Side-chain swaps in an antibody Fv designed against a UPF0125 protein

The target was the UPF0125 protein HMPREF1487_06685 from Gammaproteobacteria: MAERITIEVALALHDEQALIAQEVPVGTTVREALELSGMAERFPKVPIDTLAVGLFGKVIPDADTRVLEAGDRIELYRPLIADPKEARKRRAELAKARKEGGAD

The starting Fv, numbered sequentially along each chain, was: VH: QVQLVQSGAEVKKPGASVKVSCKASGYTFTDYFIHWVRQAPGQGLEWMGYIAPQNGATKYAQNFQDRVTMTRDTSISTAYMELSRLRSDDTAVYYCAREIIIFISGDDRDYWGQGTTVTVSS VL: DIVMSQSPSSLSASVGDRVTITCKSSQSLYNEMMGKNFLAWYQQKPGKSPKLLIYWASNRESGVPDRFSGSGSGTDFTLTISSLQPEDFATYYCQQAQRGITFGQGTKLEIK

Folding the sequences together gives this model.
């Protein structure tokens, strides 16, 4: 008997938003939970597999292997910074701040 | 018109359980979470948890985890909150609320039930 | 869990006054991916259910008078009532939804 945890999946696009809760087995990855969520069926014109995937407002690079914990919220967004110049400027500012703060 | 109508006031002894109902109308019941929030006399609002009526998934606040059960009956658009092993400090008004806004902005109004007073006295 | 602290716990003011209530969270409520702060303000009058005033820190809910405004970002948030009216006697709560749901302890506003 597999133990289950409750997690949330949020979709937040320009003019479409959804929040669902679901119970998944312990050991479920972020990507597996997205597939189980029914978001692709609910929003068939949204290319779910191309959206940025995050947890609690932060992009994660490892959705295919990241194991969920109880109460996690998976977030699907388009990037907020669409201007390449602003994105480069922001990345440069973050890199500068990291160097000044003493990177580990 | 969206409405959440709660069951009537309850008086309970310590150690008993209470089950409060919340009947929804005016919208598709399974499209929105139902949250439960309580308020002790003269105190602030305390979130207890939610239920997702579509599939019955629940999330409970940590301090209620071992005593609260939230259920629903989609055939009558009704959510339930049951609190067990009651203590005198569980005396409060208990509210149900449709989707406390932050994640979904399609509806421009929060909707709350009228509140259910539960009194726990020896 | 994210702790929400409101200040002051209570205050008295006169009709026409500008009133400011603050709310501080133990963790940032700014969600970078959505570009929103997951912070709301509620009004509750005695014997009544709470009523949403402000969502996403600064967005006024439909039907809420213009004298109510929200501001702030990250961990520090403010509700301002620009010209206090007699019907504004109430308790005000902030609420976060960045991680779980937490209400502030409330600010009781009394009209002199």
């Amino acid at each position: 008997m597999a133990e289950r945890i409750t997690i949330e999946v949020a979709l937040a696009l320009h003019d479409e938003q959804a929040l669902i809760a679901q119970e998944v087995p312990v050991g479920t990855t972020v990507r597996e939970a997205l597939e189980l969520s029914g978001m692709a069926e609910r929003f068939p014109k949204v290319p779910i597999d191309t959206l940025a995937v995050g947890l609690f407002g932060k992009v994660i690079p490892d959705a295919d292997t990241r194991v969920l914990e109880a109460g996690d919220r998976i977030e699907l967004y388009r990037p907020l910074i669409a201007d390449p110049k602003e994105a480069r400027k922001r990345r440069a500012e973050l890199a500068k701040a990291r160097k000044e703060g003493g990177a580990d | 018109q969206v409405q959440l109508v709660q069951s009537g006031a309850e008086v309970k002894k310590p150690g008993a359980s209470v089950k409060v109902s919340c009947k929804a109308s005016g919208y598709t019941f399974t499209d929105y979470f139902i949250h439960w929030v309580r308020q002790a006399p003269g105190q602030g609002l305390e979130w207890m948890g939610y239920i997702a009526p579509q599939n019955g998934a629940t999330k409970y606040a940590q301090n209620f985890q071992d005593r609260v059960t939230m259920t629903r009956d989609t055939s009558i658009s009704t959510a339930y909150m049951e609190l067990s092993r009651l203590r005198s400090d569980d005396t409060a008004v208990y509210y149900c609320a449709r989707e406390i806004i932050i994640f979904i902005s399609g509806d421009d109004r929060d909707y709350w039930g009228q509140g259910t007073t539960v009194t726990v006295s020896s | 869990d994210i702790v929400m602290s409101q200040s002051p716990s209570s205050l008295s003011a006169s009709v026409g006054d500008r009133v400011t209530i603050t709310c501080k969270s133990s963790q940032s409520l700014y969600n970078e991916m959505m570009g929103k702060n997951f912070l709301a303000w509620y009004q509750q009058k005695p014997g009544k259910s709470p009523k949403l005033l402000i969502y996403w820190a600064s967005n006024r809910e439909s039907g809420v008078p213009d004298r109510f405004s929200g501001s702030g970002s990250g961990t520090d948030f403010t509700l301002t009532i620009s010209s206090l009216q007699p019907e504004d006697f109430a308790t005000y709560y902030c609420q976060q939804a960045q991680r779980g749901i937490t209400f502030g302890q409330g600010t009781k506003l009394e009209i002199k």

Every structure and outcome here was computed, and none was measured.

The first trial combined heavy-chain N55D with light-chain G35T/R99K. N55 had hydrogen-bonded to the backbone of target A21, R99 had rested on target F56, and G35 had no stable contact. Should the binder carry these swaps, its affinity was predicted to fall sharply. No reliable pose emerged and no single swap could be blamed. The starting design remained the reference, the best design so far.

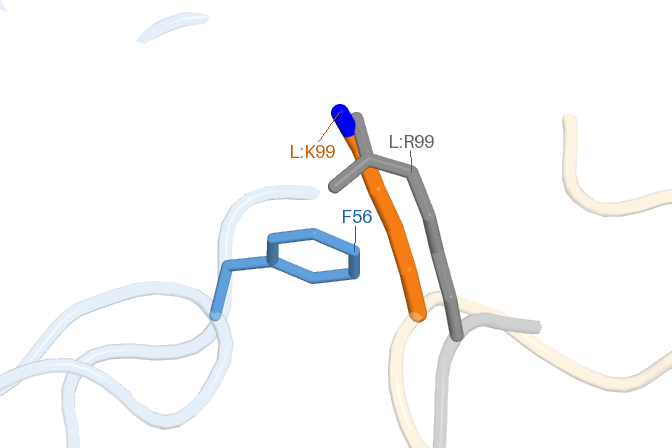
Light-chain R99K is shown near target F56, with the old side chain gray, the new one orange and the target blue. Here and below, any dashes link polar atoms that lie close in one sampled model; the text counts only contacts that most of the models share.

The second trial paired heavy-chain F103G with light-chain M33L. F103 had touched target L19 and R73, while M33 had nestled among target A52, G54, G57, K58, V59 and Y77. There was reason to expect much weaker binding. The complex could not be placed confidently, perhaps because one or both packing sites had been disturbed.

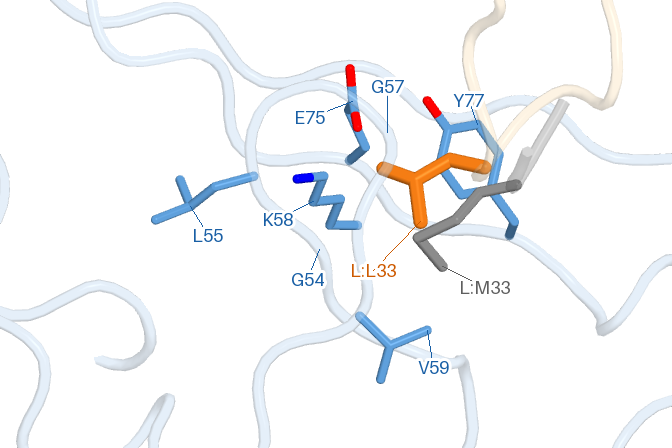
Light-chain M33L is laid onto the reference pose near target G54, G57, K58 and Y77.

The third trial joined light-chain M33L to heavy-chain I104K, whose isoleucine had touched target A18. The variant roughly kept its predicted affinity and was not adopted. L33 packed against target G54, G57, K58, E75 and Y77 and made a backbone hydrogen bond with G57, while the K104 backbone bonded to target Q17. Leucine thus seemed tolerable, casting suspicion on F103G in the preceding trial.

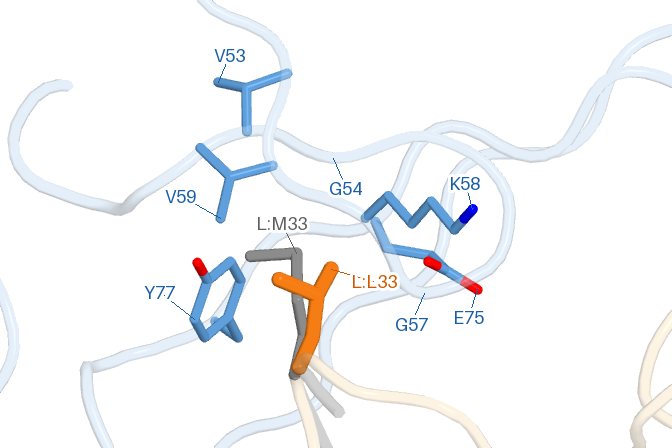
Light-chain M33L is shown among target G54, G57, K58, E75 and Y77.

Next came heavy-chain F33V/F103D with light-chain E32Q. F33 had covered target L19, I20 and A21, F103 had shared L19, and E32 had grazed target G57 and R90. With these swaps, affinity was expected to drop steeply. No dependable pose was found; stripping two aromatic rings from a hydrophobic patch and adding a charge was a plausible cause.

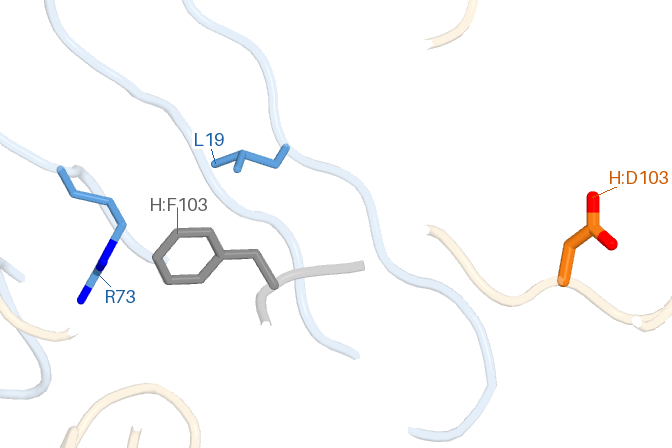
Heavy-chain F103D is laid onto the reference pose beside target L19 and R73.

The fifth trial tested heavy-chain A57N with light-chain A97I. A57 had lain against target A21 and Q22, and the A97 backbone had hydrogen-bonded to target R73. The calculations gave reason to expect far weaker binding. The arrangement was uncertain, though either larger side chain might have fitted poorly.

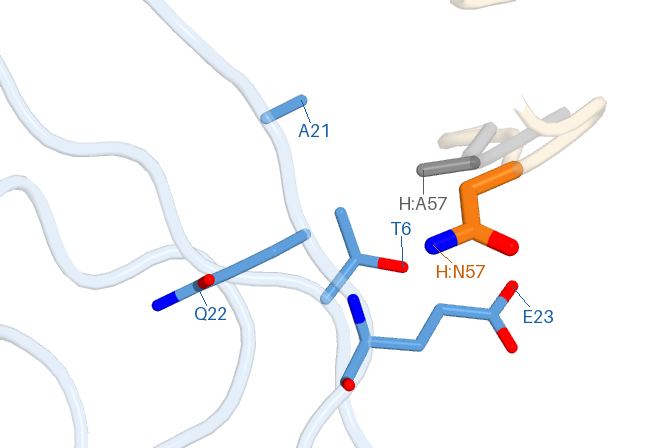
Heavy-chain A57N is overlaid on the reference pose near target A21, Q22 and E23.

The sixth trial added heavy-chain Q54E, at a position without a steady partner, to heavy-chain F103G and light-chain M33L. This variant lost much of its predicted affinity. It gave no trustworthy pose, again suggesting that glycine removed useful packing or made CDR-H3 too flexible.

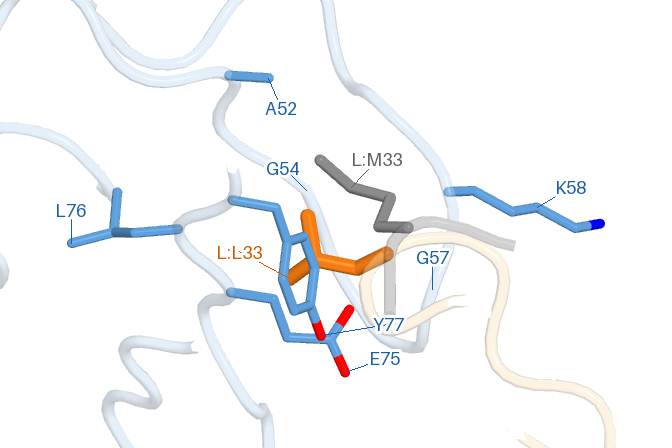
Light-chain M33L is overlaid on the reference pose near target A52, G57, E75 and Y77.

The seventh trial made one swap, heavy-chain D107Y, at a CDR-H3 position with no lasting target contact. Should the binder carry it, affinity was predicted to rise, and the variant became the reference. Y107 made no steady contact either, but the pose shifted and light-chain F38 left target R73. The contacts did not explain the gain.

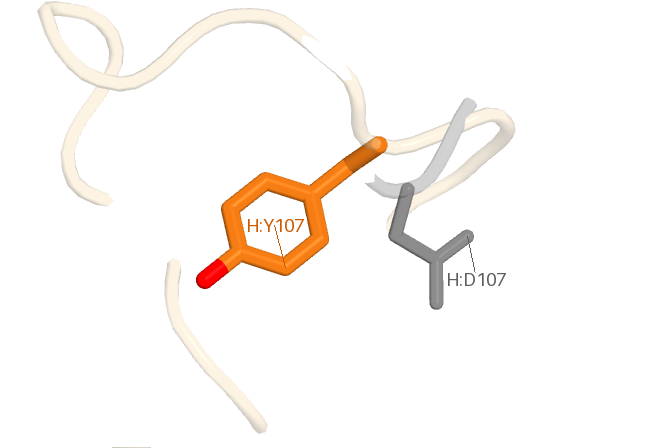
Heavy-chain D107Y is shown with no target residue close enough to draw.

The eighth trial combined heavy-chain Y50M/I101P with light-chain R99K. Y50 had hydrogen-bonded to target E8 and packed against E8 and A21; I101 had touched target L19, and R99 target F56. Much weaker binding was to be expected. The pose was unresolved, but losing the tyrosine hydroxyl, constraining CDR-H3 with proline or removing arginine's flat guanidinium group could each have contributed.

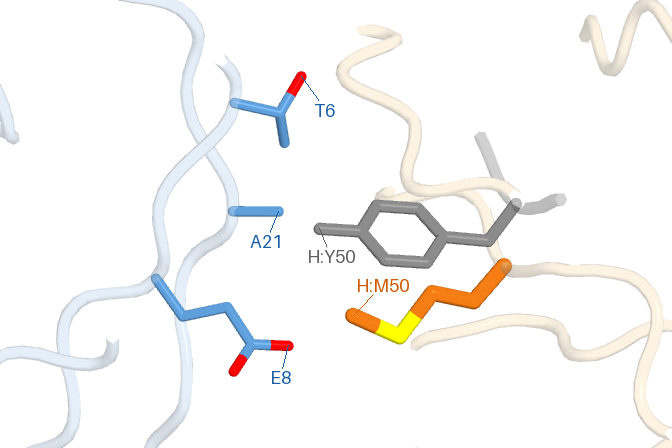
Heavy-chain Y50M is shown with target T6, E8 and A21.

The ninth trial tested heavy-chain Q54E alone, replacing a glutamine that still lacked a partner. The variant kept about the same computed affinity, and the reference stood. E54 formed a salt bridge with target R42, whose benefit may have been offset by the cost of taking water from both charges.

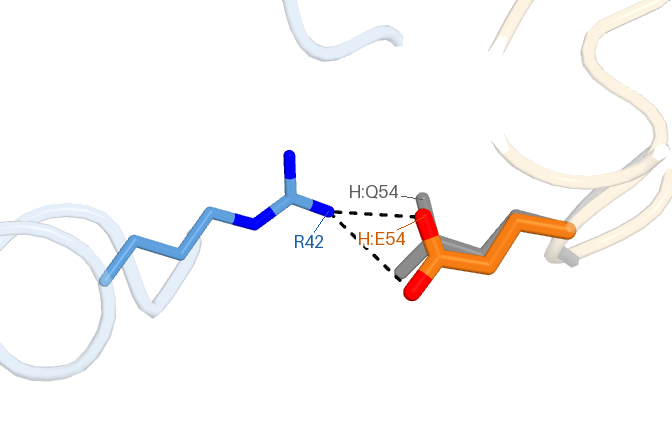
Heavy-chain Q54E is shown with target R42.

The tenth trial, heavy-chain F33N/F103Y/I104V, changed residues that had all touched target L19. With these swaps, affinity was predicted to fall a long way. No credible pose remained, possibly because more polar or smaller side chains covered that leucine poorly.

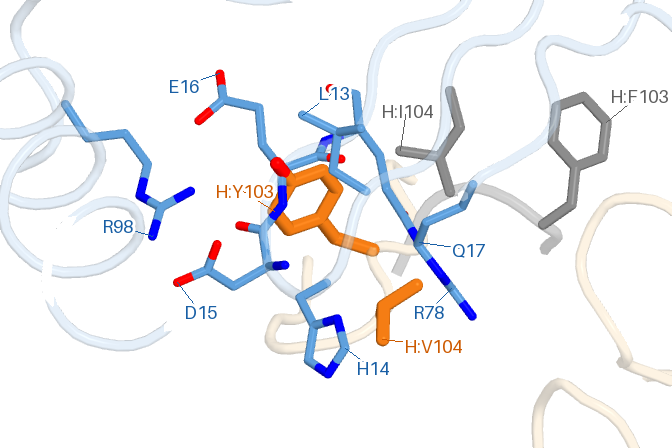
Heavy-chain F103Y/I104V is laid onto the reference pose near target L13, H14, D15, E16 and Q17.

The eleventh trial tested heavy-chain Q54E/A57V/I102F. Of the old residues, only A57 had steady contacts, with target A21 and Q22. There was reason to expect stronger binding, and all three swaps entered the reference. E54 bridged to target R42, V57 extended its packing to target E23, and F102 found no stable partner. Since Q54E alone had changed little, valine's extra reach was a plausible contributor, although it was never isolated.

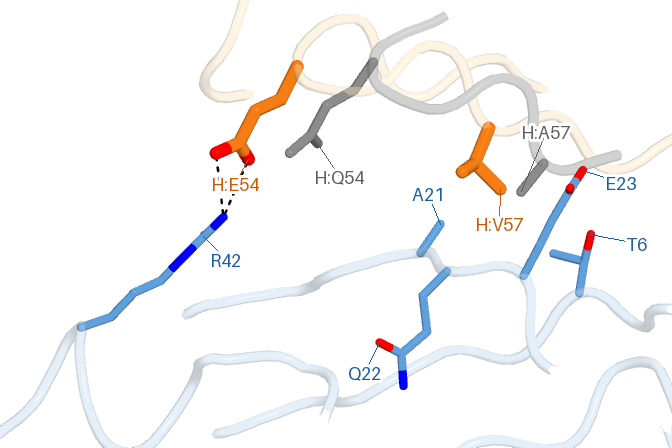
Heavy-chain Q54E/A57V is shown with target A21, Q22, E23 and R42.

The twelfth trial joined heavy-chain T58Y to light-chain N31L/E32N. The T58 backbone had hydrogen-bonded to target T6. N31 had touched target G57 and bonded to target E75, while E32 had a backbone bond with G57 and lay against target K58. The variant suffered a large loss of predicted affinity. Its placement was unreliable; leucine's inability to keep the E75 bond was one possible cause.

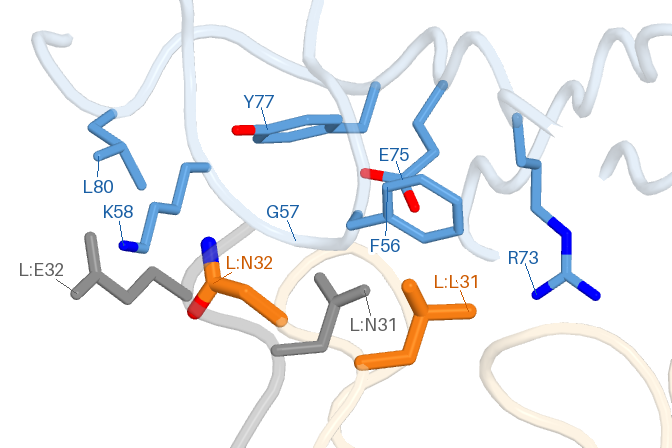
Light-chain N31L/E32N is shown near target G57, K58 and E75.

The thirteenth trial, heavy-chain I101K, replaced an isoleucine that had rested on target L19. Should the binder carry it, affinity was expected to hold roughly steady, so the reference stayed. K101 only brushed target Q17, suggesting that this position's contact with L19 was dispensable.

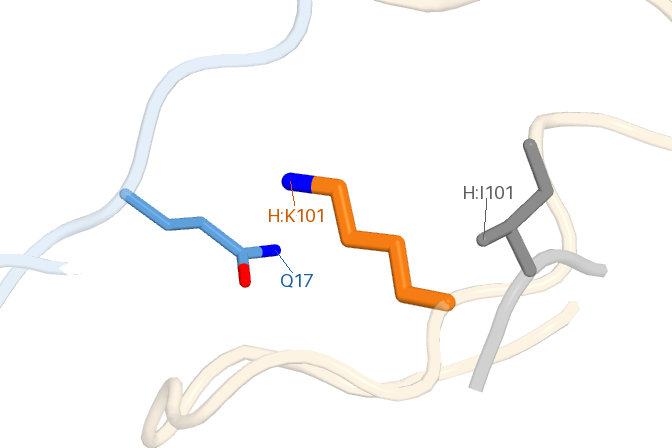
Heavy-chain I101K is shown near target Q17, with the old binder laid onto the new pose.

The fourteenth trial paired heavy-chain S105T with light-chain I101T. Neither old residue consistently touched the target in the reference. The calculations gave reason to expect stronger binding, and both swaps were carried forward. Neither threonine gained a steady contact, and light-chain M33 lost its packing against target A52, leaving the improvement unexplained.

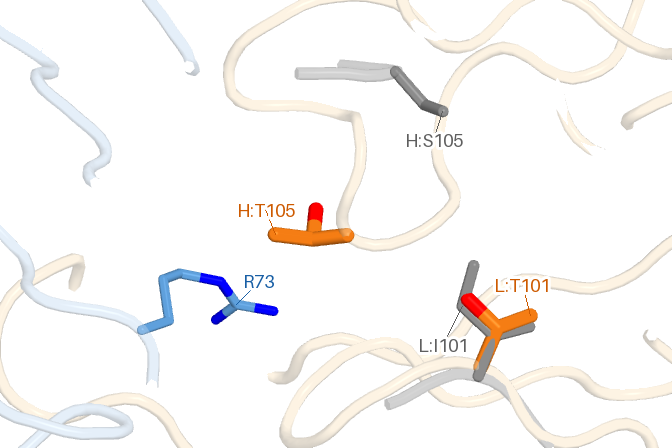
Heavy-chain S105T and light-chain I101T are shown with target R73, the old binder laid onto the new pose.

The fifteenth trial made heavy-chain R109F, at another CDR-H3 position without a regular partner. The variant lost predicted affinity and was set aside. F109 made no stable contact, although new hydrogen bonds linked the heavy-chain F103 backbone to target Q17 and heavy-chain Y107 to target E8. These contacts did not account for the loss.

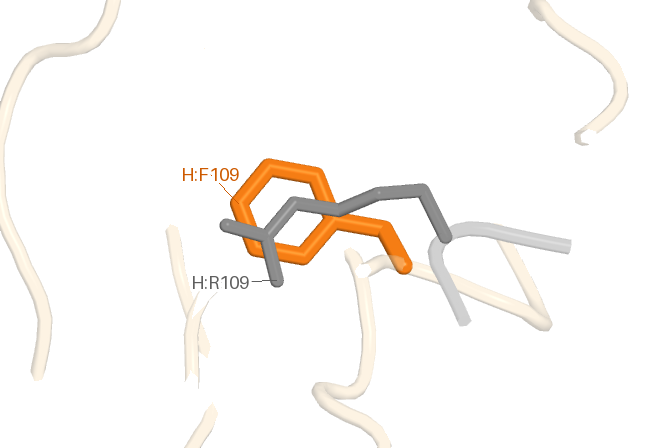
Heavy-chain R109F is shown with no target residue near enough to include.

The sixteenth trial combined heavy-chain Y50N/K59D with light-chain S62D. Y50 had still engaged target E8 and A21, whereas K59 had only skimmed target T6, E8 and G71, and S62 target K85. With these swaps, affinity was predicted to fall sharply. No convincing pose emerged; the lost ring or repulsion between D59 and target E8 might have been responsible.

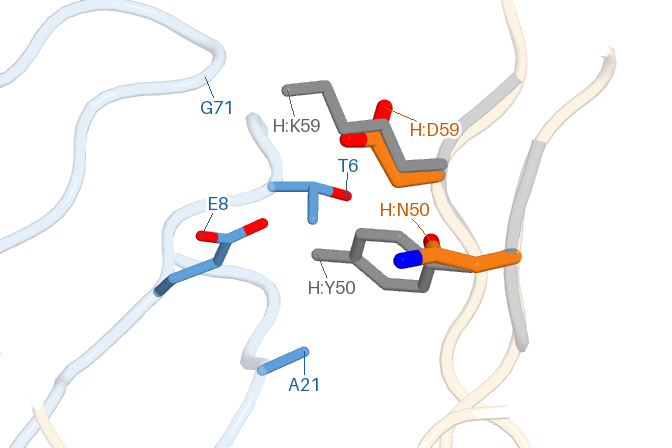
Heavy-chain Y50N/K59D is laid onto the reference pose near target T6, E8, A21 and G71.

The seventeenth trial tested light-chain N31D, replacing the asparagine that had touched target G57 and hydrogen-bonded to target E75. There was reason to expect far weaker binding. The pose was uncertain, but the chemistry suggested a cause: aspartate kept nearly the same shape while trading a hydrogen-bond donor for a negative charge beside a glutamate.

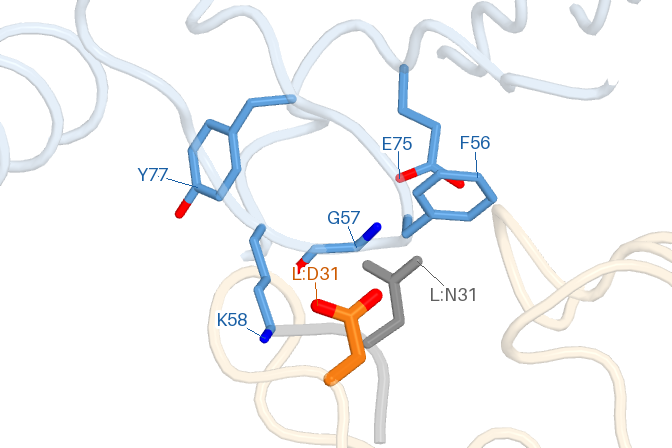
Light-chain N31D is shown near target G57, E75 and Y77.

The best design came from the fourteenth trial and carried heavy-chain Q54E/A57V/I102F/S105T/D107Y with light-chain I101T. It was predicted to bind far better than the starting Fv, through an interface modelled with moderate confidence.

Its sequence was: VH: QVQLVQSGAEVKKPGASVKVSCKASGYTFTDYFIHWVRQAPGQGLEWMGYIAPENGVTKYAQNFQDRVTMTRDTSISTAYMELSRLRSDDTAVYYCAREIIFFITGYDRDYWGQGTTVTVSS VL: DIVMSQSPSSLSASVGDRVTITCKSSQSLYNEMMGKNFLAWYQQKPGKSPKLLIYWASNRESGVPDRFSGSGSGTDFTLTISSLQPEDFATYYCQQAQRGTTFGQGTKLEIK

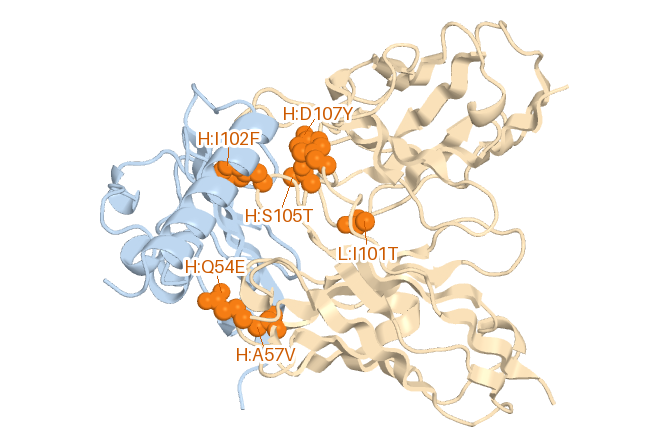
The final complex is shown with the target pale blue, the binder pale orange and the changed side chains as orange spheres.

On the heavy chain, the predictions favored hydrophobic cover for target L19, I20 and A21, centered on F33, with phenylalanine retained at 103, finally against target Q17. They also favored Y50 hydrogen-bonding to target E8, N55 and T58 bonding to target A21 and T6, and a compact hydrophobic residue at 57. The E54 salt bridge added little alone, and some favored swaps made no steady contact at all.

On the light chain, they favored a neutral hydrogen-bond donor at 31 facing target E75, methionine or leucine at 33 against target G54, G57 and Y77, and a CDR-L3 that kept backbone bonds to target R73 and R99 against target F56. They argued most directly against light-chain N31D and heavy-chain R109F. They also disfavored removing the rings at heavy-chain 33, 50 and 103 or placing an acid near target E8, although that evidence came only from combined swaps.